# A nanobody against a glycosyltransferase 2-like domain

A proline in a surface loop, flanked by a glutamine and an arginine, marked one edge of the site on the target, a glycosyltransferase 2-like domain-containing protein. The rest of the site combined nonpolar side chains from loops, strands and a short helix with scattered polar groups. The binder was a nanobody of 112 residues, numbered sequentially like the target and not by an antibody scheme. All structures and binding outcomes described here were computed, and none was measured.

Target sequence: MKDMPDVIVLRPNHRSSVAYAWNCCLREAWDRGADSALIVNNDIVFQPRAYENLLEVCREHPEYGIVSMAELPDDIPKFHGTTIVPGARFSAFLERRFIWDRVGGFDTRFRPAYWEDADFLRRSRDAGIPVGLTIRAACVHAHFGSTPGVIGRVRRDLYYRRNRRRYASKWGDDRR

Starting nanobody: EVQLVESGGGLVQAGGSLRLSCVASGITFDPSSMAWYRQPPGNERDWVATISYKYKFLADSVKGRFTVSRDNAKNTLYLQMNSLEPEDTATYYCWDIKKAIWGQGTLVTVSS

Predicted complex (target, then binder):
């Protein structure tokens, strides 16, 4: 059984938007000749054997442009007796070079965070490239159970609402 | 050859308690990720509880009433079910997430 060739593991450097940071990691991997890149956000802790299991899932699904780890506990209810479902969680994700070649990177107009994922997933669907989320490879946030302060929650909500409008404008959904 | 065998189901009155067990046989029990699901009559399997490494997670519908635990020396996963309600009636399954293996299930019936 052949292993995944040339997987590079990268952590984003985070003074910019998440989309920009992810693109920097992915471009670095491609410039180094990798066929795949595993992007791991800084506050993510892998469950035991998560990396090995992720690679097994990737071998089983060579058509997937991205396979991502489930984040516990939030993603658990998505699995109803299967170990992989359509969709993604960008906490820790393996991206194959070919989806980048087909649809490009994350759209950095979605800054600092939110809706860059929905935009990418829409472009992937339009290109007919499946992506998957697997519970066989799971992770947790390092500060599980922590709540951001009131100012942090207000800022995140403002980014979310603004980027939702940007998404709707890009795709023509805001002209009801 | 790995098997998961659930036990501890039965008929119980509303407000009662049961403890379900799931015993792994055939190999060393892997403590990393195990789950409980339930399938109510005529419905899909629903997630109930997960134990993953040192973390325990419960579905909102059972928080405060159920707890999940395991004894790795006995290769056994447990589900303690308290304050049972008729809506808890289901076949309960354990699931080894990494091996993608289900047990055969144990029926819990909660009468009003």

In the starting model, the nanobody's CDR1 and CDR2 met that proline, P48, and CDR2 extended across target L72, P73 and V140. CDR3 rested on target I135, while framework residues covered the target's stretch from I76 to G81. Every mutation was made in the nanobody, and each variant was compared with the running best.

## Around the target's Q47, P48 and R136

The first variant, S52N, replaced a CDR2 serine that formed a hydrogen bond with target Q47. It was a poorer predicted binder, and the starting design was retained. No reliable binding pose emerged. Asparagine can also form hydrogen bonds, so its greater size or different geometry may have been the difficulty.

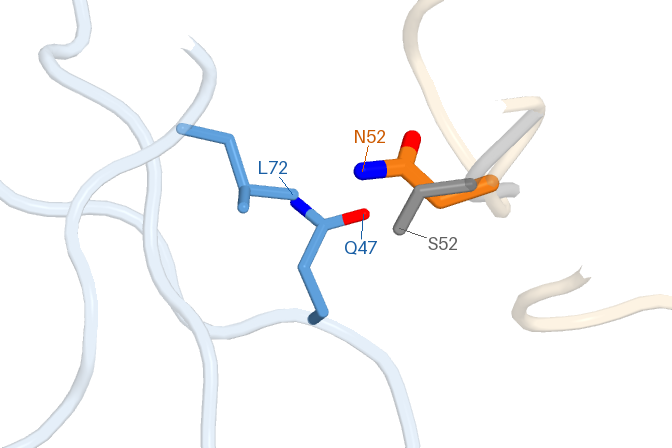
S52N, laid onto the earlier design's pose near target Q47 and L72, with the old side chain gray, the new one orange and target residues blue. Here and below, any dashes link polar atoms that lie close in one sampled model; a bond that most other predictions lack is treated as absent in the text.

K98T altered a CDR3 lysine that only grazed target R49, N53 and R136. The variant came out ahead in the prediction and became the running best. Threonine stayed in light contact with N53 and R136 and added no new partner. The benefit plausibly came from removing a long, positively charged side chain from the vicinity of two arginines.

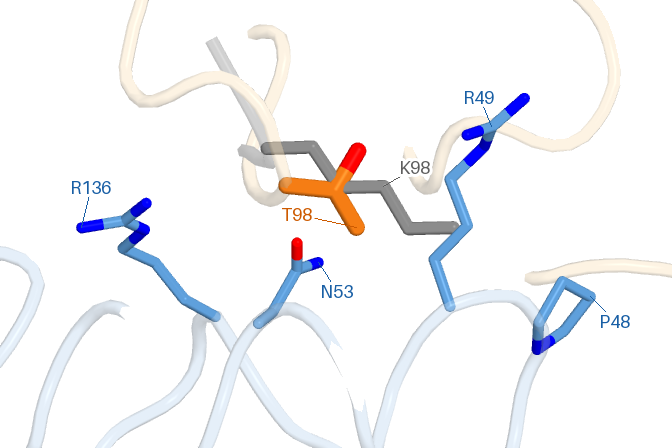
K98T beside target P48, R49, N53 and R136.

In CDR2, Y53F removed the hydroxyl from a tyrosine lying against target P48. The mutation was predicted to be neutral and was not kept. Phenylalanine made the same contact, suggesting that the hydroxyl contributed little.

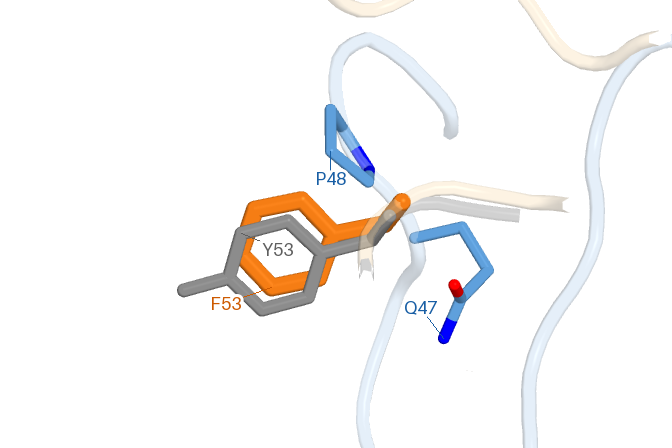
Y53F with target Q47 and P48.

T98V exchanged the new threonine, at the fringe of target N53 and R136, for a nonpolar residue of similar shape. Expected affinity was essentially unchanged, and threonine stayed. Valine brushed the same residues, so this hydroxyl also appeared dispensable.

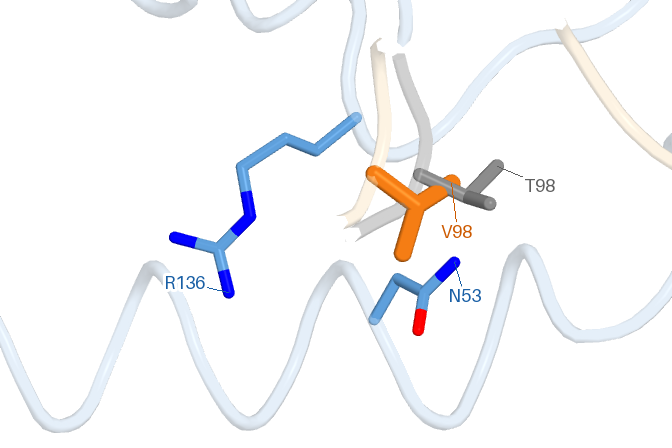
T98V near target N53 and R136.

## The surface formed by L72, V140 and I135

The CDR2 phenylalanine changed in F57M had rested on target L72, P73, I76 and F144. This variant fell far behind in the prediction and was discarded. It could not be placed on the target with confidence. Methionine is hydrophobic, but its flexible chain probably made a poor substitute for a flat ring spanning this patch.

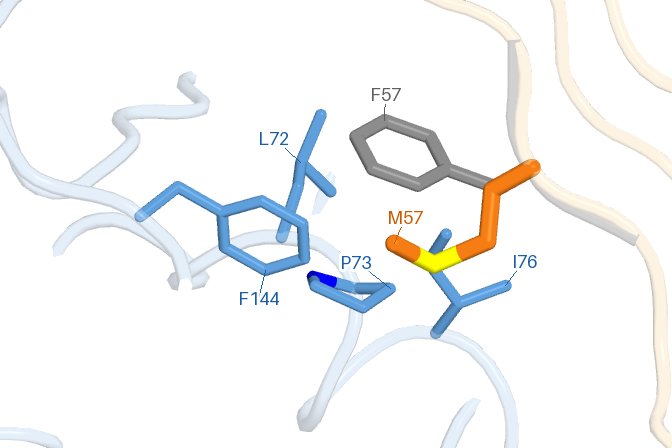
F57M, laid onto the earlier design's pose, with target L72, P73, I76 and F144.

Y55R put arginine in place of the CDR2 tyrosine that lay across target Q47 and V140. It was predicted to be strongly deleterious and was rejected. The model offered no dependable pose, possibly because a flexible, charged chain could not cover the valine as the ring had.

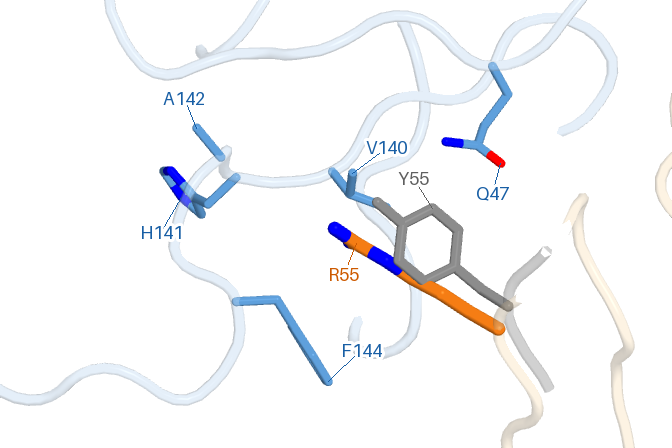
Y55R among target Q47, V140, H141, A142 and F144.

In CDR3, I97F enlarged the residue that contacted target I135. The result was a much poorer predicted binder, so isoleucine was retained. The binding pose became uncertain. Since both side chains are nonpolar, the likely problem was a ring too bulky for the available space.

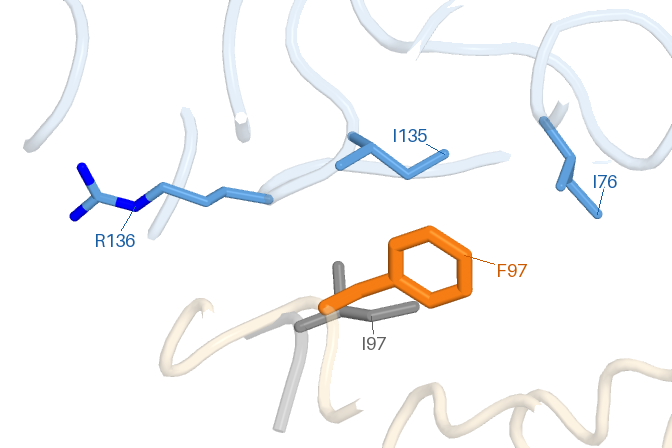
I97F near target I76, I135 and R136.

## The loops facing P48, R136 and V140

Y53P removed the aromatic ring that the nanobody presented to target P48. The variant came out level in the prediction and was not adopted. Proline still touched P48, and elsewhere the backbone of nanobody T98 gained a hydrogen bond to target N53. Position 53 of the nanobody evidently did not need an aromatic residue, and a modest nonpolar contact may have sufficed.

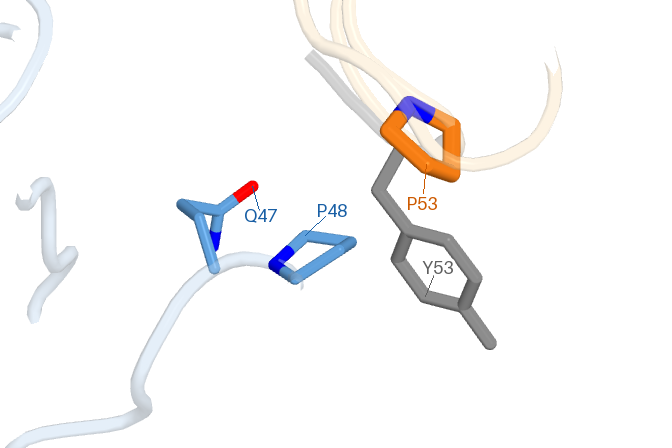
Y53P beside target Q47 and P48.

T98I introduced a larger hydrophobic side chain where threonine had lightly met target N53 and R136. No appreciable change in affinity was expected, and the running best stood. Isoleucine pressed against R136, but nanobody W95 lost its contact with target I135, and the two effects may have cancelled. The similar showing of threonine, valine and isoleucine fitted the idea that losing the lysine was what had mattered.

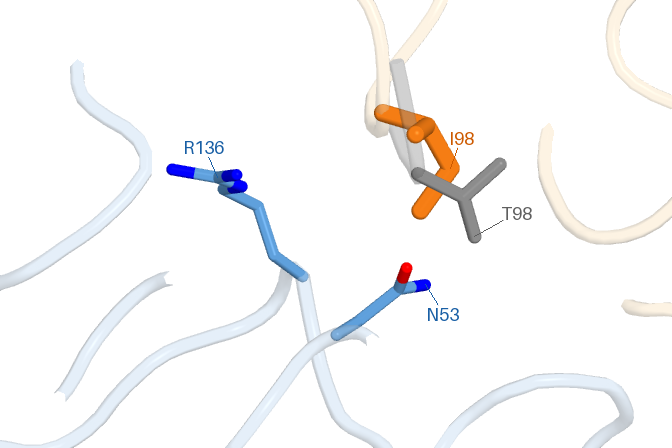
T98I with target N53 and R136.

Y55S reduced the tyrosine over target Q47 and V140 to a small residue that still carried a hydroxyl. The mutation was expected to reduce affinity sharply and was dropped. No convincing complex was obtained, and serine was presumably too short to cover the same surface.

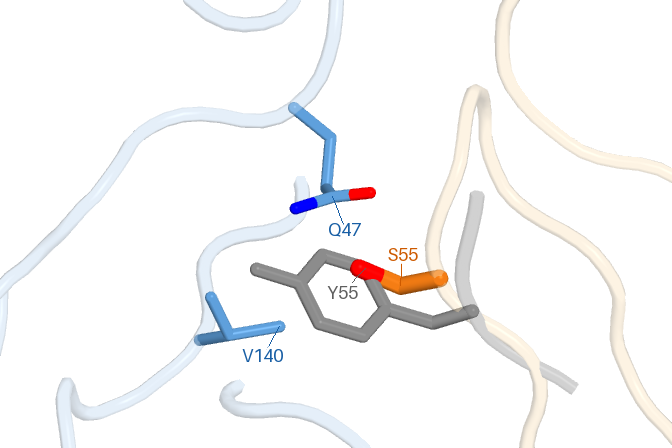
Y55S facing target Q47 and V140.

Y55I replaced the same tyrosine, again over target Q47 and V140, with a branched hydrocarbon. It too finished far behind in the prediction and was set aside, with no well-defined pose. Charged, small polar and aliphatic residues had now all fared badly here, which pointed to a need for tyrosine's shape and reach.

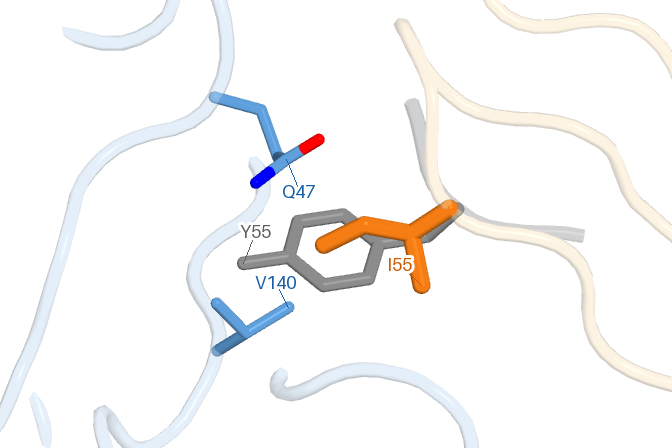
Y55I facing target Q47 and V140.

The variant P31R/Y53S/F57Q changed two residues that touched target P48, in CDR1 and CDR2, along with the phenylalanine on target L72, P73, I76 and F144. The combination was predicted to be highly deleterious and was not carried forward. Its placement on the target was unresolved. Losing the ring at position 57 was a plausible cause in light of F57M, but the three mutations could not be separated.

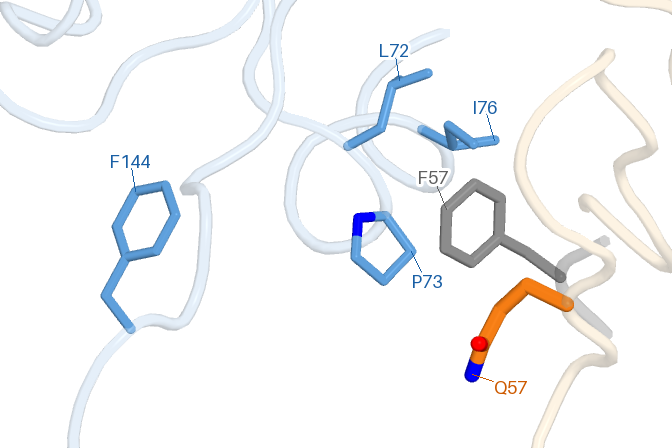
F57Q, from P31R/Y53S/F57Q, with target L72, P73, I76 and F144.

## CDR1 and its neighbours around L72

S33L lengthened a CDR1 serine that had no consistent contact with the target. The variant was a much better predicted binder and became the running best, carrying K98T with it. Leucine reached target L72. In addition, nanobody T98 now lay against target R49 and formed backbone hydrogen bonds to N53 and R136. The leucine probably filled a nonpolar gap, which may in turn have seated CDR3 more firmly.

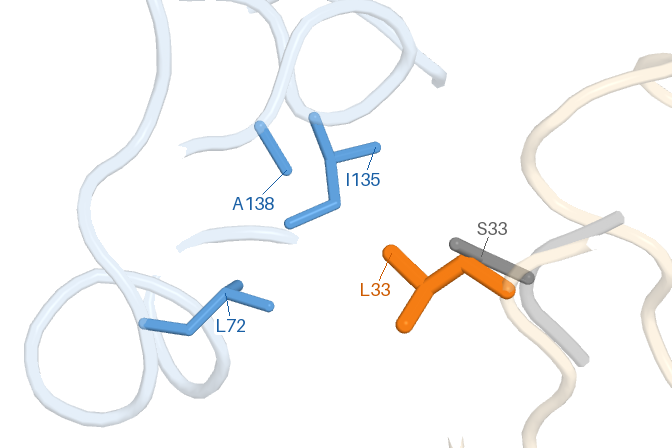
S33L with target L72, I135 and A138.

F57W enlarged the ring that, in this design, contacted target L72, P73 and F144. The prediction was one of little change, so phenylalanine remained. Tryptophan kept L72 and P73 and traded F144 for V140. In contrast to methionine, it preserved a broad aromatic face, which seemed to be what the patch required.

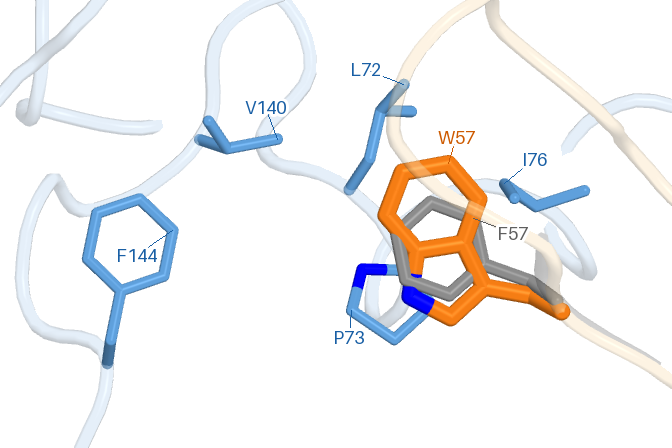
F57W against target L72, P73, I76, V140 and F144.

P31R/L33I/Y55Q altered the nanobody's contacts with target P48, L72 and V140, respectively. It was expected to reduce affinity greatly and was rejected. Arginine still met P48, but isoleucine contacted Q47 instead of L72, and glutamine only skimmed V140. Either weakened nonpolar contact would fit the earlier results, although no single mutation could be blamed and an effect of the arginine was not excluded.

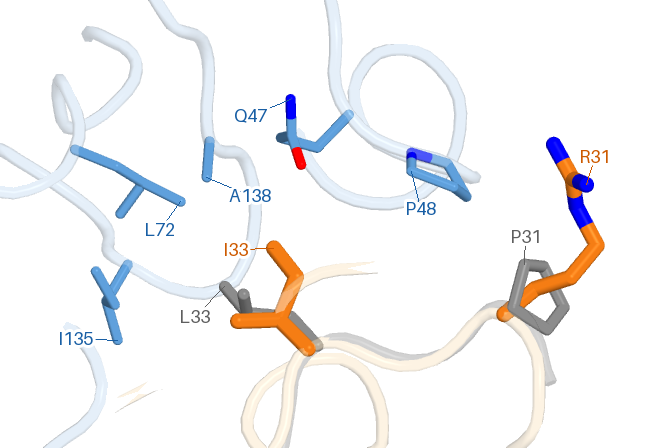
L33I and P31R, from P31R/L33I/Y55Q, with target Q47, P48, L72, I135 and A138.

P31N/F57W/A100D changed the proline on target P48, the phenylalanine on L72, P73 and F144, and a CDR3 alanine that was in slight contact with T83 and R136. This variant came out ahead in the prediction and became the running best. Asparagine retained P48, tryptophan covered L72, P73, I76 and V140, and aspartate settled against R136. Meanwhile, nanobody S52 lost its hydrogen bond to Q47, and W95 lost contact with T82.

Because F57W alone had been neutral, the gain probably involved the other mutations or the combination. An acidic residue beside an arginine was chemically attractive, but no salt bridge was identified and A100D was never examined alone.

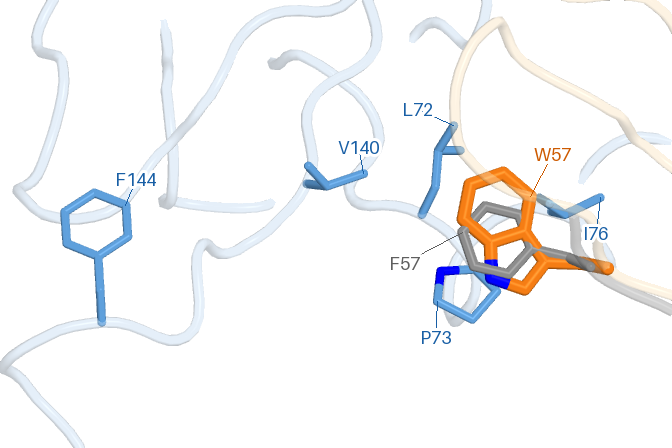
F57W, from P31N/F57W/A100D, with target L72, P73, I76, V140 and F144.

## The interface as a whole

The best design overall carried P31N/S33L/F57W/K98T/A100D. It was a far better predicted binder than the starting nanobody, and its interface was modelled with confidence.

Final nanobody: EVQLVESGGGLVQAGGSLRLSCVASGITFDNSLMAWYRQPPGNERDWVATISYKYKWLADSVKGRFTVSRDNAKNTLYLQMNSLEPEDTATYYCWDITKDIWGQGTLVTVSS

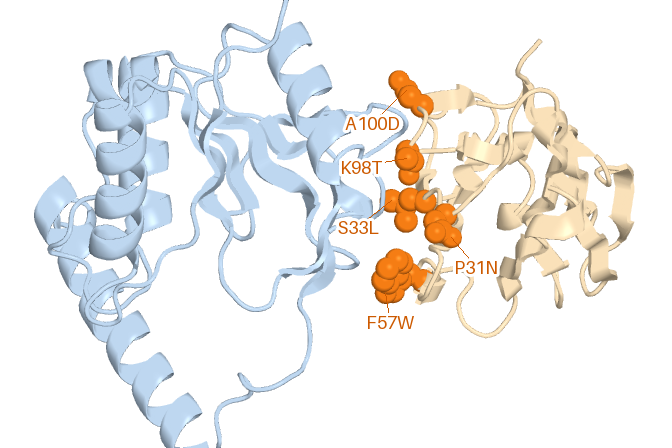
The final complex, with the target pale blue, the nanobody pale orange and the side chains that differ from the start shown as orange spheres.

The predictions favored close nonpolar coverage of target L72, P73, V140 and I135. On the nanobody, this meant leucine at 33, phenylalanine or tryptophan at 57, tyrosine at 55 and isoleucine at 97. Framework residues Y37, E44, W47 and W102 met the target between I76 and G81, supported by T50 on I76 and W95 on T83 and I135, though none of these was varied.

The edges were more permissive. Nanobody position 53 accepted tyrosine, phenylalanine or proline against target P48. Near the target's arginines, the predictions favored an uncharged residue at 98 and were compatible with aspartate at 100. Serine was preferred to asparagine at 52, even though its hydrogen bond did not persist. The choices they disfavored were lysine at 98, a bulky ring at 97 and, repeatedly, the loss of the aromatic side chain at 55 or 57.